# Tuning a minibinder against a Fic family protein

The target is a Fic family protein from Bifidobacterium pseudocatenulatum, or possibly one domain of it. Its binding site is mostly helical, mixing nonpolar patches with charged side chains and bordered by loops.

Target sequence: MTAPAGEMGDDEILGLADALIAIHLQAVRNKGLDLSEIASPEKEEMVRGRIISVIRPCFGCVFGQSPAERYGDIFDQISVFAQHFAKDHIFADGNKRTTVIACLALLERFDFAVEVVDSGDPAENEMYGAIQGLVTGKVDAKNFAAFLRERAFPGMGTHLL

Starting binder, 68 residues: MKSRLEIAFALLDALEDKIDKEVIKFLRRKLKEIEENPEASDDKADSLFFLILPMYRNVFGGDFFSAQ

Predicted complex (target, then binder):
């Protein structure tokens, strides 16, 4: 249906990593600052490095191959990202919640809105349920991509300019 | 021409009372770091901020995360 996101350069990857930290901070906003992944420069840098380790293989060039050479479409690409981002224990808490937000935000950045049942109860939240399936292995990346394709619509991209 | 960085700061100011204050503080610090490094490209600011408006429209104002 759609091409993967184009290859990201180093500055794009660095900016995205900081955006993902911001998403996490919002997702756990009711925790104290002492639990924040930015409580010290050393902790922030370690977290950023872990995030970059997930971003670069998904959005960068790998062994001379672009994302277009590695993924069938944006949904396949985002699903591999989500699987690693949710499972790699990047954050002390809120990994699944952060992955839900990150997937929705990334898809919108690439011009897709996703229609899902959104609920304050995790047991009734479709995205959270799907991400939990990725973490437990009940859902593989291919099945998560199909889940997204079935619910995605072309959206109005939002740009700073 | 107005820089993308100036636009990013203006958008952050507009969202200041709608996003958690610690998230705002983090984003201001990151924009400031980009501003202070003249070698930084617009791509870094763009990547940092292309997710803020989707977060605001679809998730921060949405049901799951605003209900917490």
């Amino acid at each position: 249906m759609t091409a993967p996101a184009g290859e990201m350069g180093d500055d794009e990857i660095l900016g995205l990593a900081d955006a993902l930290i911001a998403i996490h901070l919002q997702a756990v906003r009711n925790k104290g600052l002492d639990l924040s992944e930015i409580a010290s420069p050393e902790k922030e840098e370690m977290v950023r490095g872990r995030i970059i380790s997930v971003i670069r293989p998904c959005f960068g060039c790998v062994f001379g191959q672009s994302p277009a050479e590695r993924y069938g479409d944006i949904f396949d690409q985002i699903s591999v990202f989500a699987q690693h981002f949710a499972k790699d224990h990047i954050f002390a808490d809120g990994n699944k919640r952060t992955t839900v937000i990150a997937c929705l935000a990334l898809l919108e950045r690439f011009d897709f809105a996703v229609e899902v049942v959104d609920s304050g109860d995790p047991a009734e939240n479709e995205m959270y349920g799907a991400i939990q399936g990725l973490v437990t292995g009940k859902v593989d990346a291919k099945n998560f991509a199909a889940f997204l394709r079935e619910r995605a619509f072309p959206g109005m991209g939002t740009h700073l300019l | 021409m107005k820089s993308r960085l100036e636009i990013a700061f203006a958008l952050l100011d507009a969202l200041e009372d709608k996003i958690d204050k610690e998230v705002i503080k983090f984003l201001r610090r990151k924009l400031k770091e980009i501003e202070e490094n003249p070698e930084a490209s617009d791509d870094k600011a763009d990547s940092l901020f292309f997710l803020i408006l989707p977060m605001y429209r679809n998730v921060f104002g949405g049901d799951f995360f605003s209900a917490q």

All structures and changes in binding here are computed, not measured. Each mutant is built from and compared with the baseline, the best design so far. Residues belong to the binder unless marked as the target's.

## Serine 47 to aspartate, glutamine 68 to leucine

Problem: How does this mutant compare with the baseline in predicted affinity?

Solution: It falls far short. In helix 3, Ser47 hydrogen-bonds to the backbone of target Glu12. Asp47 gains a salt bridge to target Arg109 but puts a negative charge beside Glu12, a possible source of repulsion. The binder shifts, and broader packing by the terminal Leu68 does not rescue it.

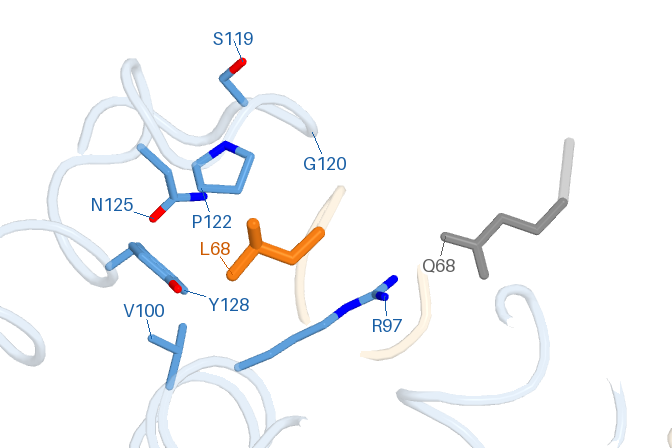
Glutamine 68 to leucine near target Arg97, Val100 and Tyr128, with the old side chain gray, the new one orange and target residues blue. Here and below, any dashes link polar atoms that lie close in one sampled model; the text follows the consensus of the predictions, so the two can differ.

## Valine 23 to leucine, phenylalanine 26 to tryptophan, phenylalanine 60 to tyrosine, phenylalanine 64 to leucine

Problem: Would these mutations be expected to raise or lower binding?

Solution: Lower it sharply, most likely. In the baseline's helix 2, Val23 and Phe26 both rest against target Ala22 and Leu25. Enlarging both may crowd this patch, but the mutant cannot be placed reliably, so the cause is uncertain.

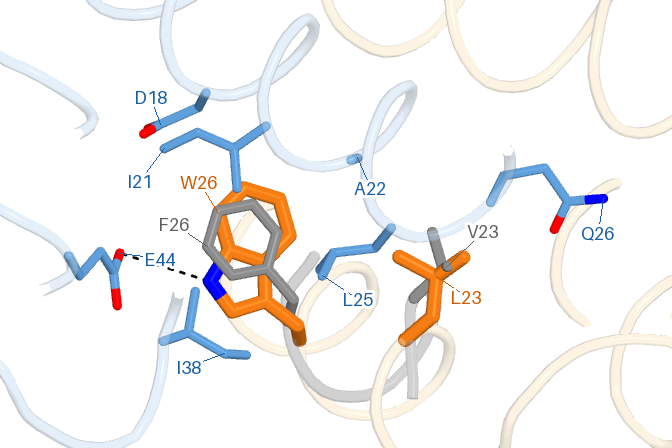
Phenylalanine 26 to tryptophan and valine 23 to leucine, near target Ile21, Ala22 and Leu25.

## Lysine 44 to arginine, glutamine 68 to leucine

Problem: Is this pair a good or bad idea for binding?

Solution: A good idea: predicted affinity rises, and this becomes the baseline. Arg44, in helix 3, keeps lysine's packing on target Asp11 and Leu14 and adds a salt bridge to Asp11, plausibly through its broader charged tip. Leu68 trades target Arg97 for Asn125. Neither mutation is tested alone.

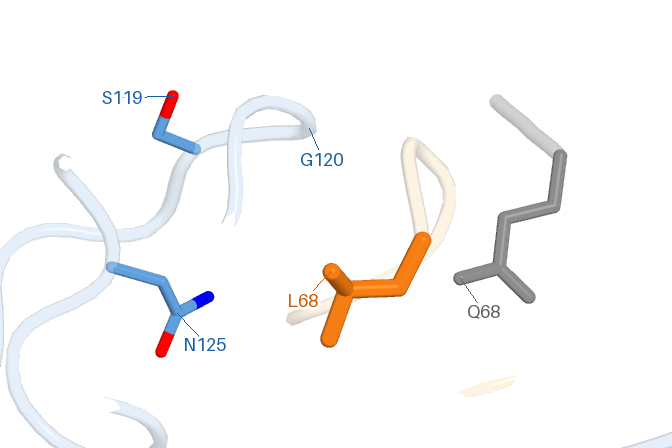
Glutamine 68 to leucine near target Ser119, Gly120 and Asn125.

## Lysine 30 to glutamate, leucine 68 to alanine

Problem: For binding, keep or toss?

Solution: Toss; predicted binding is far worse, and no dependable pose emerges. Lys30, in helix 2, forms salt bridges with target Asp18 and Glu44, so glutamate probably turns attraction into repulsion. Ala68 also offers less surface for packing.

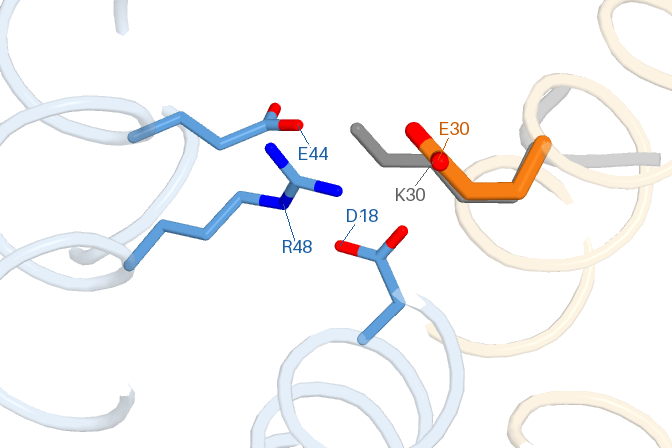
Lysine 30 to glutamate, overlaid on the baseline pose near target Asp18, Glu44 and Arg48.

## Alanine 40 to serine, serine 47 to asparagine, methionine 55 to phenylalanine

Problem: How does this mutant's predicted affinity compare with the baseline's?

Solution: It matches closely, and the baseline stays. Asn47 keeps the backbone bond to target Glu12 and adds a hydrogen bond to target Arg109. Phe55 loses methionine's packing on target Ile23, the Arg44 salt bridge disappears, and position 40 remains peripheral. Gains and losses may cancel.

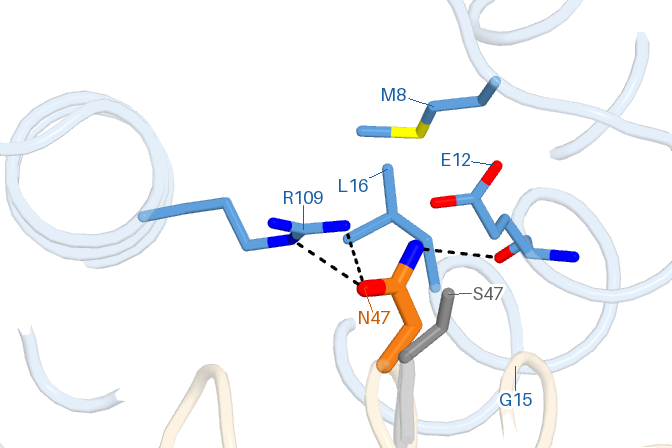
Serine 47 to asparagine near target Glu12, Leu16 and Arg109.

## Arginine 29 to leucine, serine 41 to threonine, leucine 48 to phenylalanine

Problem: Should these mutations raise or lower predicted binding?

Solution: Lower it. Leu29 cannot make arginine's salt bridge to target Glu44, and Lys30 loses its bridge to target Asp18. Those losses may outweigh Phe48's added contact with target Gly15. Thr41 preserves the loop's hydrogen bonds to target Asp11.

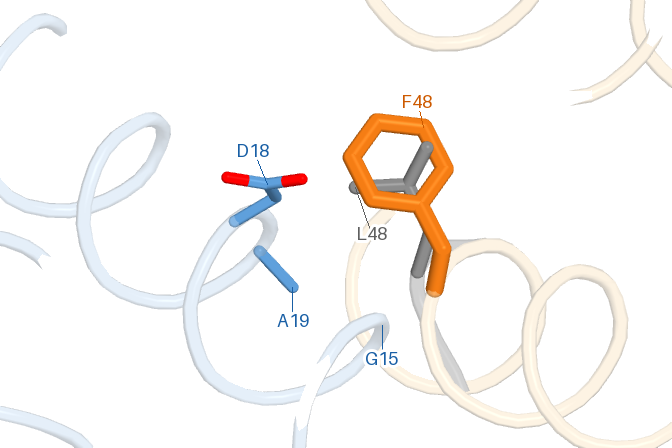
Leucine 48 to phenylalanine near target Gly15, Asp18 and Ala19.

## Aspartate 20 to alanine, phenylalanine 50 to tyrosine

Problem: Good idea or bad idea for binding?

Solution: Good idea; modelled affinity rises, and both mutations carry forward. In the loop before helix 2, Ala20 removes a negative charge near target Asp34 and makes a backbone hydrogen bond to target Gln26. Where Phe50 only grazes the target, Tyr50 packs against its Arg109 and hydrogen-bonds to its His159. Either change could help.

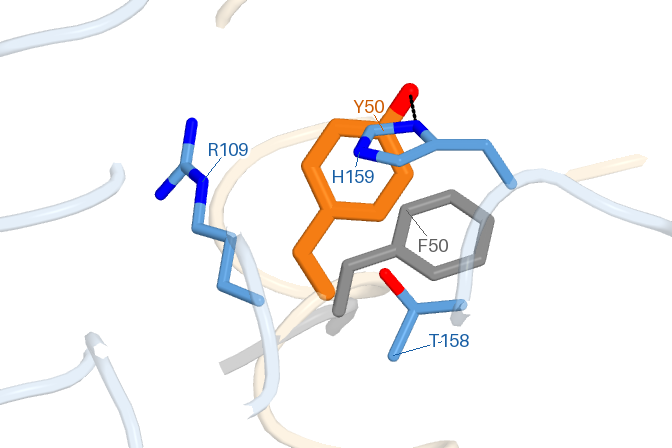
Phenylalanine 50 to tyrosine near target Arg109, Thr158 and His159.

## Arginine 4 to leucine, leucine 51 to isoleucine

Problem: Keep or toss this pair?

Solution: Toss; predicted binding worsens. Leu51, in helix 3, touches target Ala19 and Ile23, whereas Ile51 keeps only Ala19 and the binder shifts. Branching close to the backbone may fit poorly here. Position 4 makes no lasting contact either way.

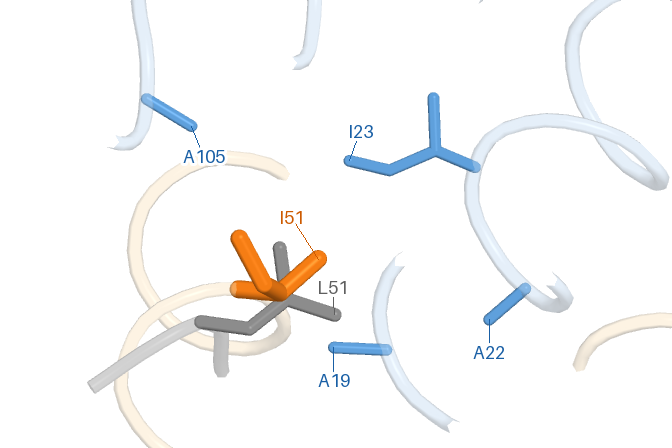
Leucine 51 to isoleucine near target Ala19, Ala22 and Ile23.

## Arginine 4 to serine, aspartate 43 to phenylalanine, tyrosine 50 to isoleucine, leucine 51 to phenylalanine

Problem: Where does this mutant stand against the baseline in predicted affinity?

Solution: Far below it. Ile50 loses target His159, and Phe43 loses target Asp11. Phe51 reaches more residues, including target Leu16 and Leu106, but the binder moves and Arg44's salt bridge breaks. The ring may be too bulky.

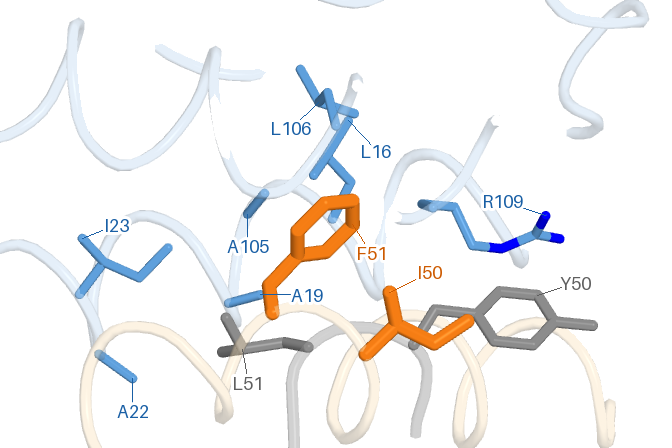
Leucine 51 to phenylalanine and tyrosine 50 to isoleucine, near target Leu16, Ala19 and Arg109.

## Glutamate 22 to aspartate, leucine 27 to phenylalanine, leucine 51 to tyrosine, aspartate 63 to tyrosine

Problem: Would binding be expected to rise or fall?

Solution: Fall steeply, most likely. Phe27 and Tyr51 both press on target Ala19, while Ser41 and Arg44 each lose a bond to target Asp11. The two rings may wedge the helices away from their best position. Asp22 and Tyr63 only brush the target.

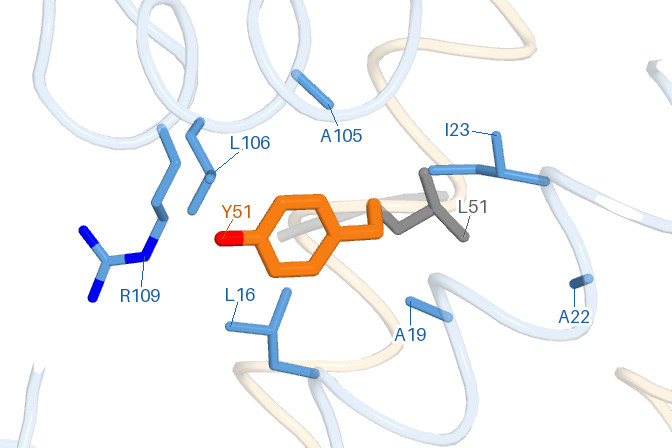
Leucine 51 to tyrosine near target Ala19, Ala105 and Arg109.

## Phenylalanine 26 to lysine, aspartate 43 to glutamate, leucine 53 to asparagine, phenylalanine 65 to threonine

Problem: Is this set a good or bad idea?

Solution: Bad; predicted binding drops heavily, with no trustworthy pose. Three hydrophobic side chains turn polar at once. Phe26 is a plausible loss to blame, since its ring covers target Ile21, Ala22, Leu25 and Ile38, which offer lysine no countercharge.

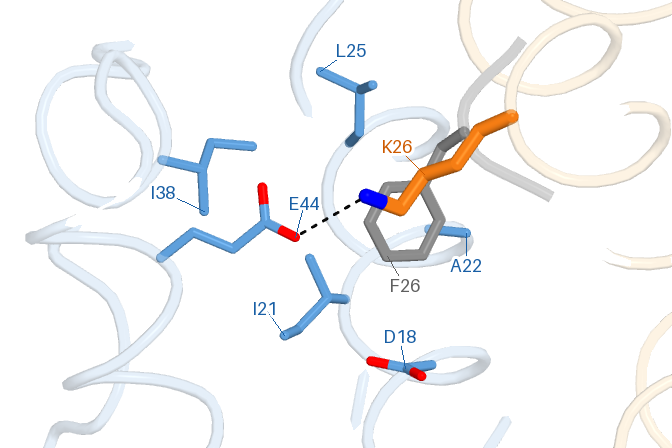
Phenylalanine 26 to lysine near target Ile21, Leu25 and Ile38.

## Alanine 40 to lysine, serine 47 to aspartate, phenylalanine 64 to lysine

Problem: Binding-wise, keep or toss?

Solution: Toss; computed binding is much worse. Asp47 again pairs with target Arg109 at the cost of the backbone bond to target Glu12. Lys40 touches target Asp11, but Ser41 and Arg44 lose their bonds there. Lys64 also gives up packing on target Gln26 and Ile101, so blame may be shared.

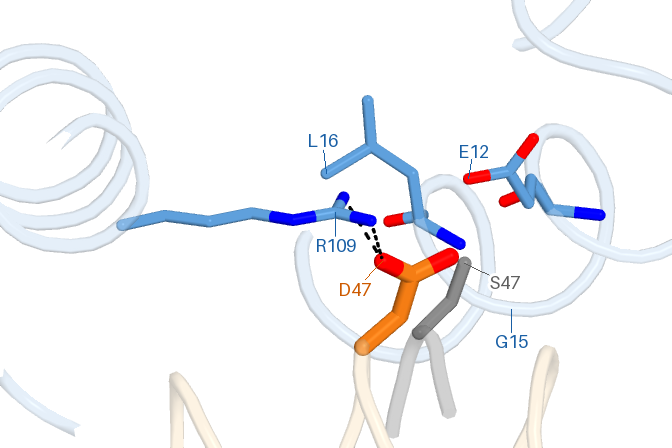
Serine 47 to aspartate near target Glu12, Leu16 and Arg109.

## Glutamate 39 to glutamine, arginine 44 to alanine

Problem: How does this mutant compare in predicted affinity?

Solution: It falls short of the baseline. Ala44 loses both the salt bridge to target Asp11 and the packing on target Leu14. That is the likelier cause, as loop position 39 hardly meets the target in either form.

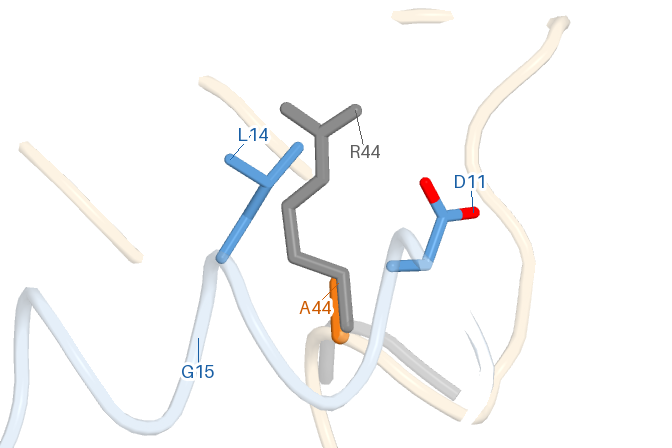
Arginine 44 to alanine near target Asp11 and Leu14.

## Valine 23 to threonine, aspartate 43 to asparagine, leucine 51 to alanine, aspartate 63 to serine

Problem: Would these mutations be expected to raise or lower binding?

Solution: Raise it, most likely, and all four join the baseline. Thr23 is about valine's size but hydrogen-bonds to both the backbone and side chain of target Gln26. Asn43 removes a charge beside target Asp11 and Glu12, while Ser63 stays clear of the target. Ala51 retains target Ala19 and Ile23, and its small size may allow the shift that brings Tyr50 onto target Leu16 and Ala105.

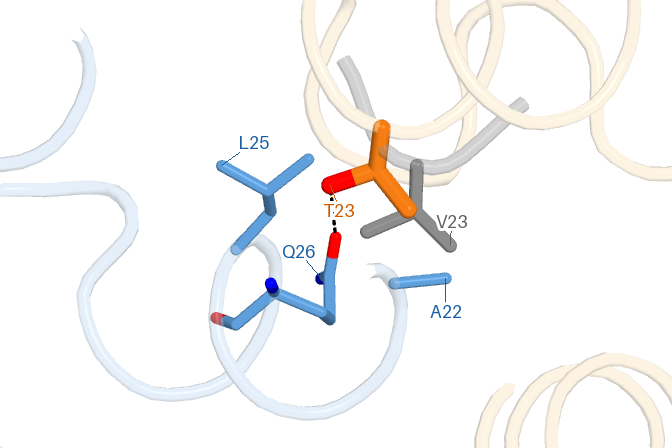
Valine 23 to threonine near target Ala22, Leu25 and Gln26.

## Phenylalanine 26 to tyrosine, lysine 30 to arginine, phenylalanine 64 to isoleucine

Problem: Good or bad idea for affinity?

Solution: Bad idea; predicted binding drops. Tyr26 gains a hydrogen bond to target Glu44 and Ile64 gains a backbone bond to target Asp118. However, Arg30 lacks lysine's salt bridge to target Asp18, and Tyr50 leaves target Leu16 and Ala105. These losses may dominate.

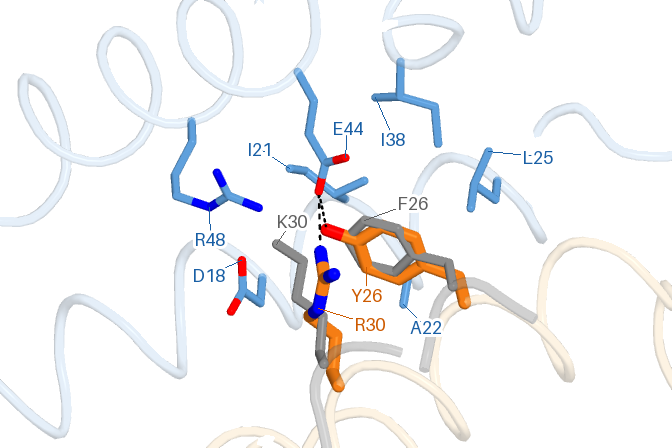
Phenylalanine 26 to tyrosine and lysine 30 to arginine, near target Asp18, Leu25 and Glu44.

## Asparagine 43 to alanine, leucine 53 to lysine, phenylalanine 65 to valine

Problem: Keep or toss these three?

Solution: Keep; predicted binding improves, making this the baseline. Lys53 reaches target Leu161, where leucine has no stable contact, and Ala43 stays peripheral. Val65 leaves target Ile101 but retains Leu104. Its smaller size may let the tail resettle, as Ala67 makes a backbone bond to target Asp118 and Leu68 meets target Val100.

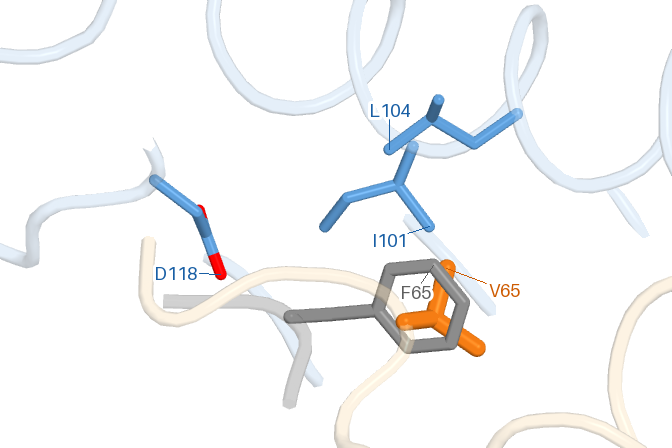
Phenylalanine 65 to valine near target Ile101, Leu104 and Asp118.

## Arginine 4 to isoleucine, threonine 23 to glutamine, aspartate 46 to tyrosine, methionine 55 to glutamine

Problem: How does this mutant's modelled affinity compare with the baseline's?

Solution: It falls far short. Gln23 trades both hydrogen bonds to target Gln26 for one to the backbone of target Ala22. Tyr46 swaps a salt bridge to target Arg109 for a hydrogen bond to target His159. Gln55 brings a polar group against target Ile23 and Ile101. Any of these could be costly.

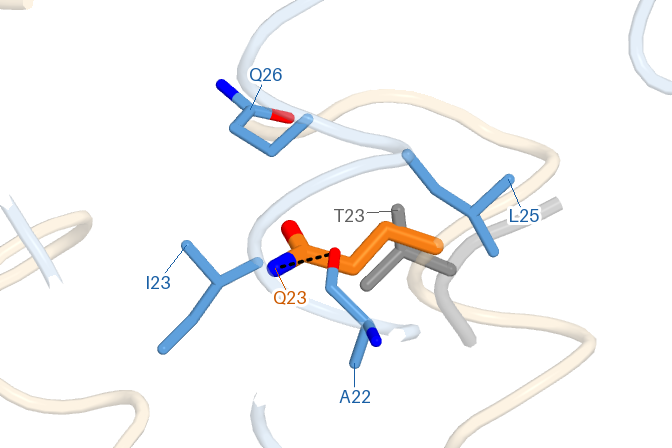
Threonine 23 to glutamine near target Ala22 and Gln26.

## Arginine 4 to lysine, phenylalanine 26 to valine, arginine 57 to phenylalanine

Problem: Should predicted binding rise or fall?

Solution: Fall, by a wide margin. Val26 keeps only target Leu25 from the ring's broad footprint, and Phe57 loses the salt bridge to target Glu108. Both probably matter more than Lys4, which is out of contact.

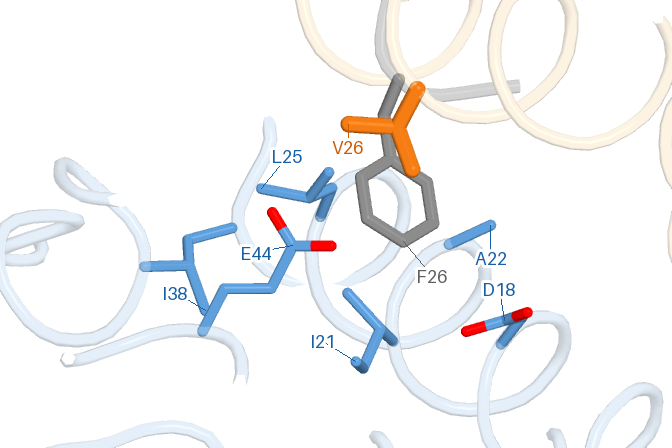
Phenylalanine 26 to valine near target Ile21, Leu25 and Ile38.

## What this target wants from a binder

The best design is the baseline that gained Ala43, Lys53 and Val65. It is predicted to bind far better than the start, with a confidently modelled interface.

Final sequence: MKSRLEIAFALLDALEDKIAKETIKFLRRKLKEIEENPEASDARADSLFYAIKPMYRNVFGGSFVSAL

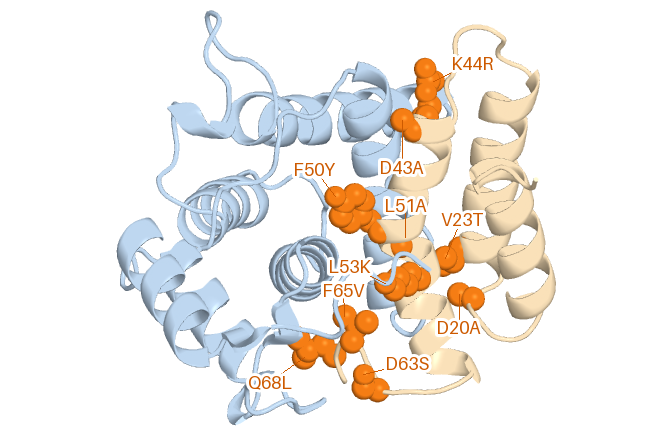
The final complex, with the target pale blue, the binder pale orange and side chains that differ from the start as orange spheres.

Because mutations come in groups, preferences at single positions are inferences. In helix 2, the predictions favor Phe26 on the target's Ile21, Leu25 and Ile38 patch, and a small hydrogen-bonding Thr23 at target Gln26. They also favor complementary charges: Arg29 and Lys30 at target Glu44 and Asp18, Arg44 at target Asp11, Asp46 at target Arg109, and Arg57 at target Glu108.

Helix 3 fares best with a small, neutral side chain at 47, tyrosine at 50, alanine at 51 and lysine at 53. Before it, Ser41 hydrogen-bonds to target Asp11, and after it, Val65 and Leu68 supply nonpolar packing.

The predictions disfavor replacing Phe26, placing acids at 30 or 47, shortening Arg44 to alanine, and putting rings or isoleucine at 51. Extra contacts from a bulky side chain tend not to pay when established salt bridges and hydrogen bonds are lost.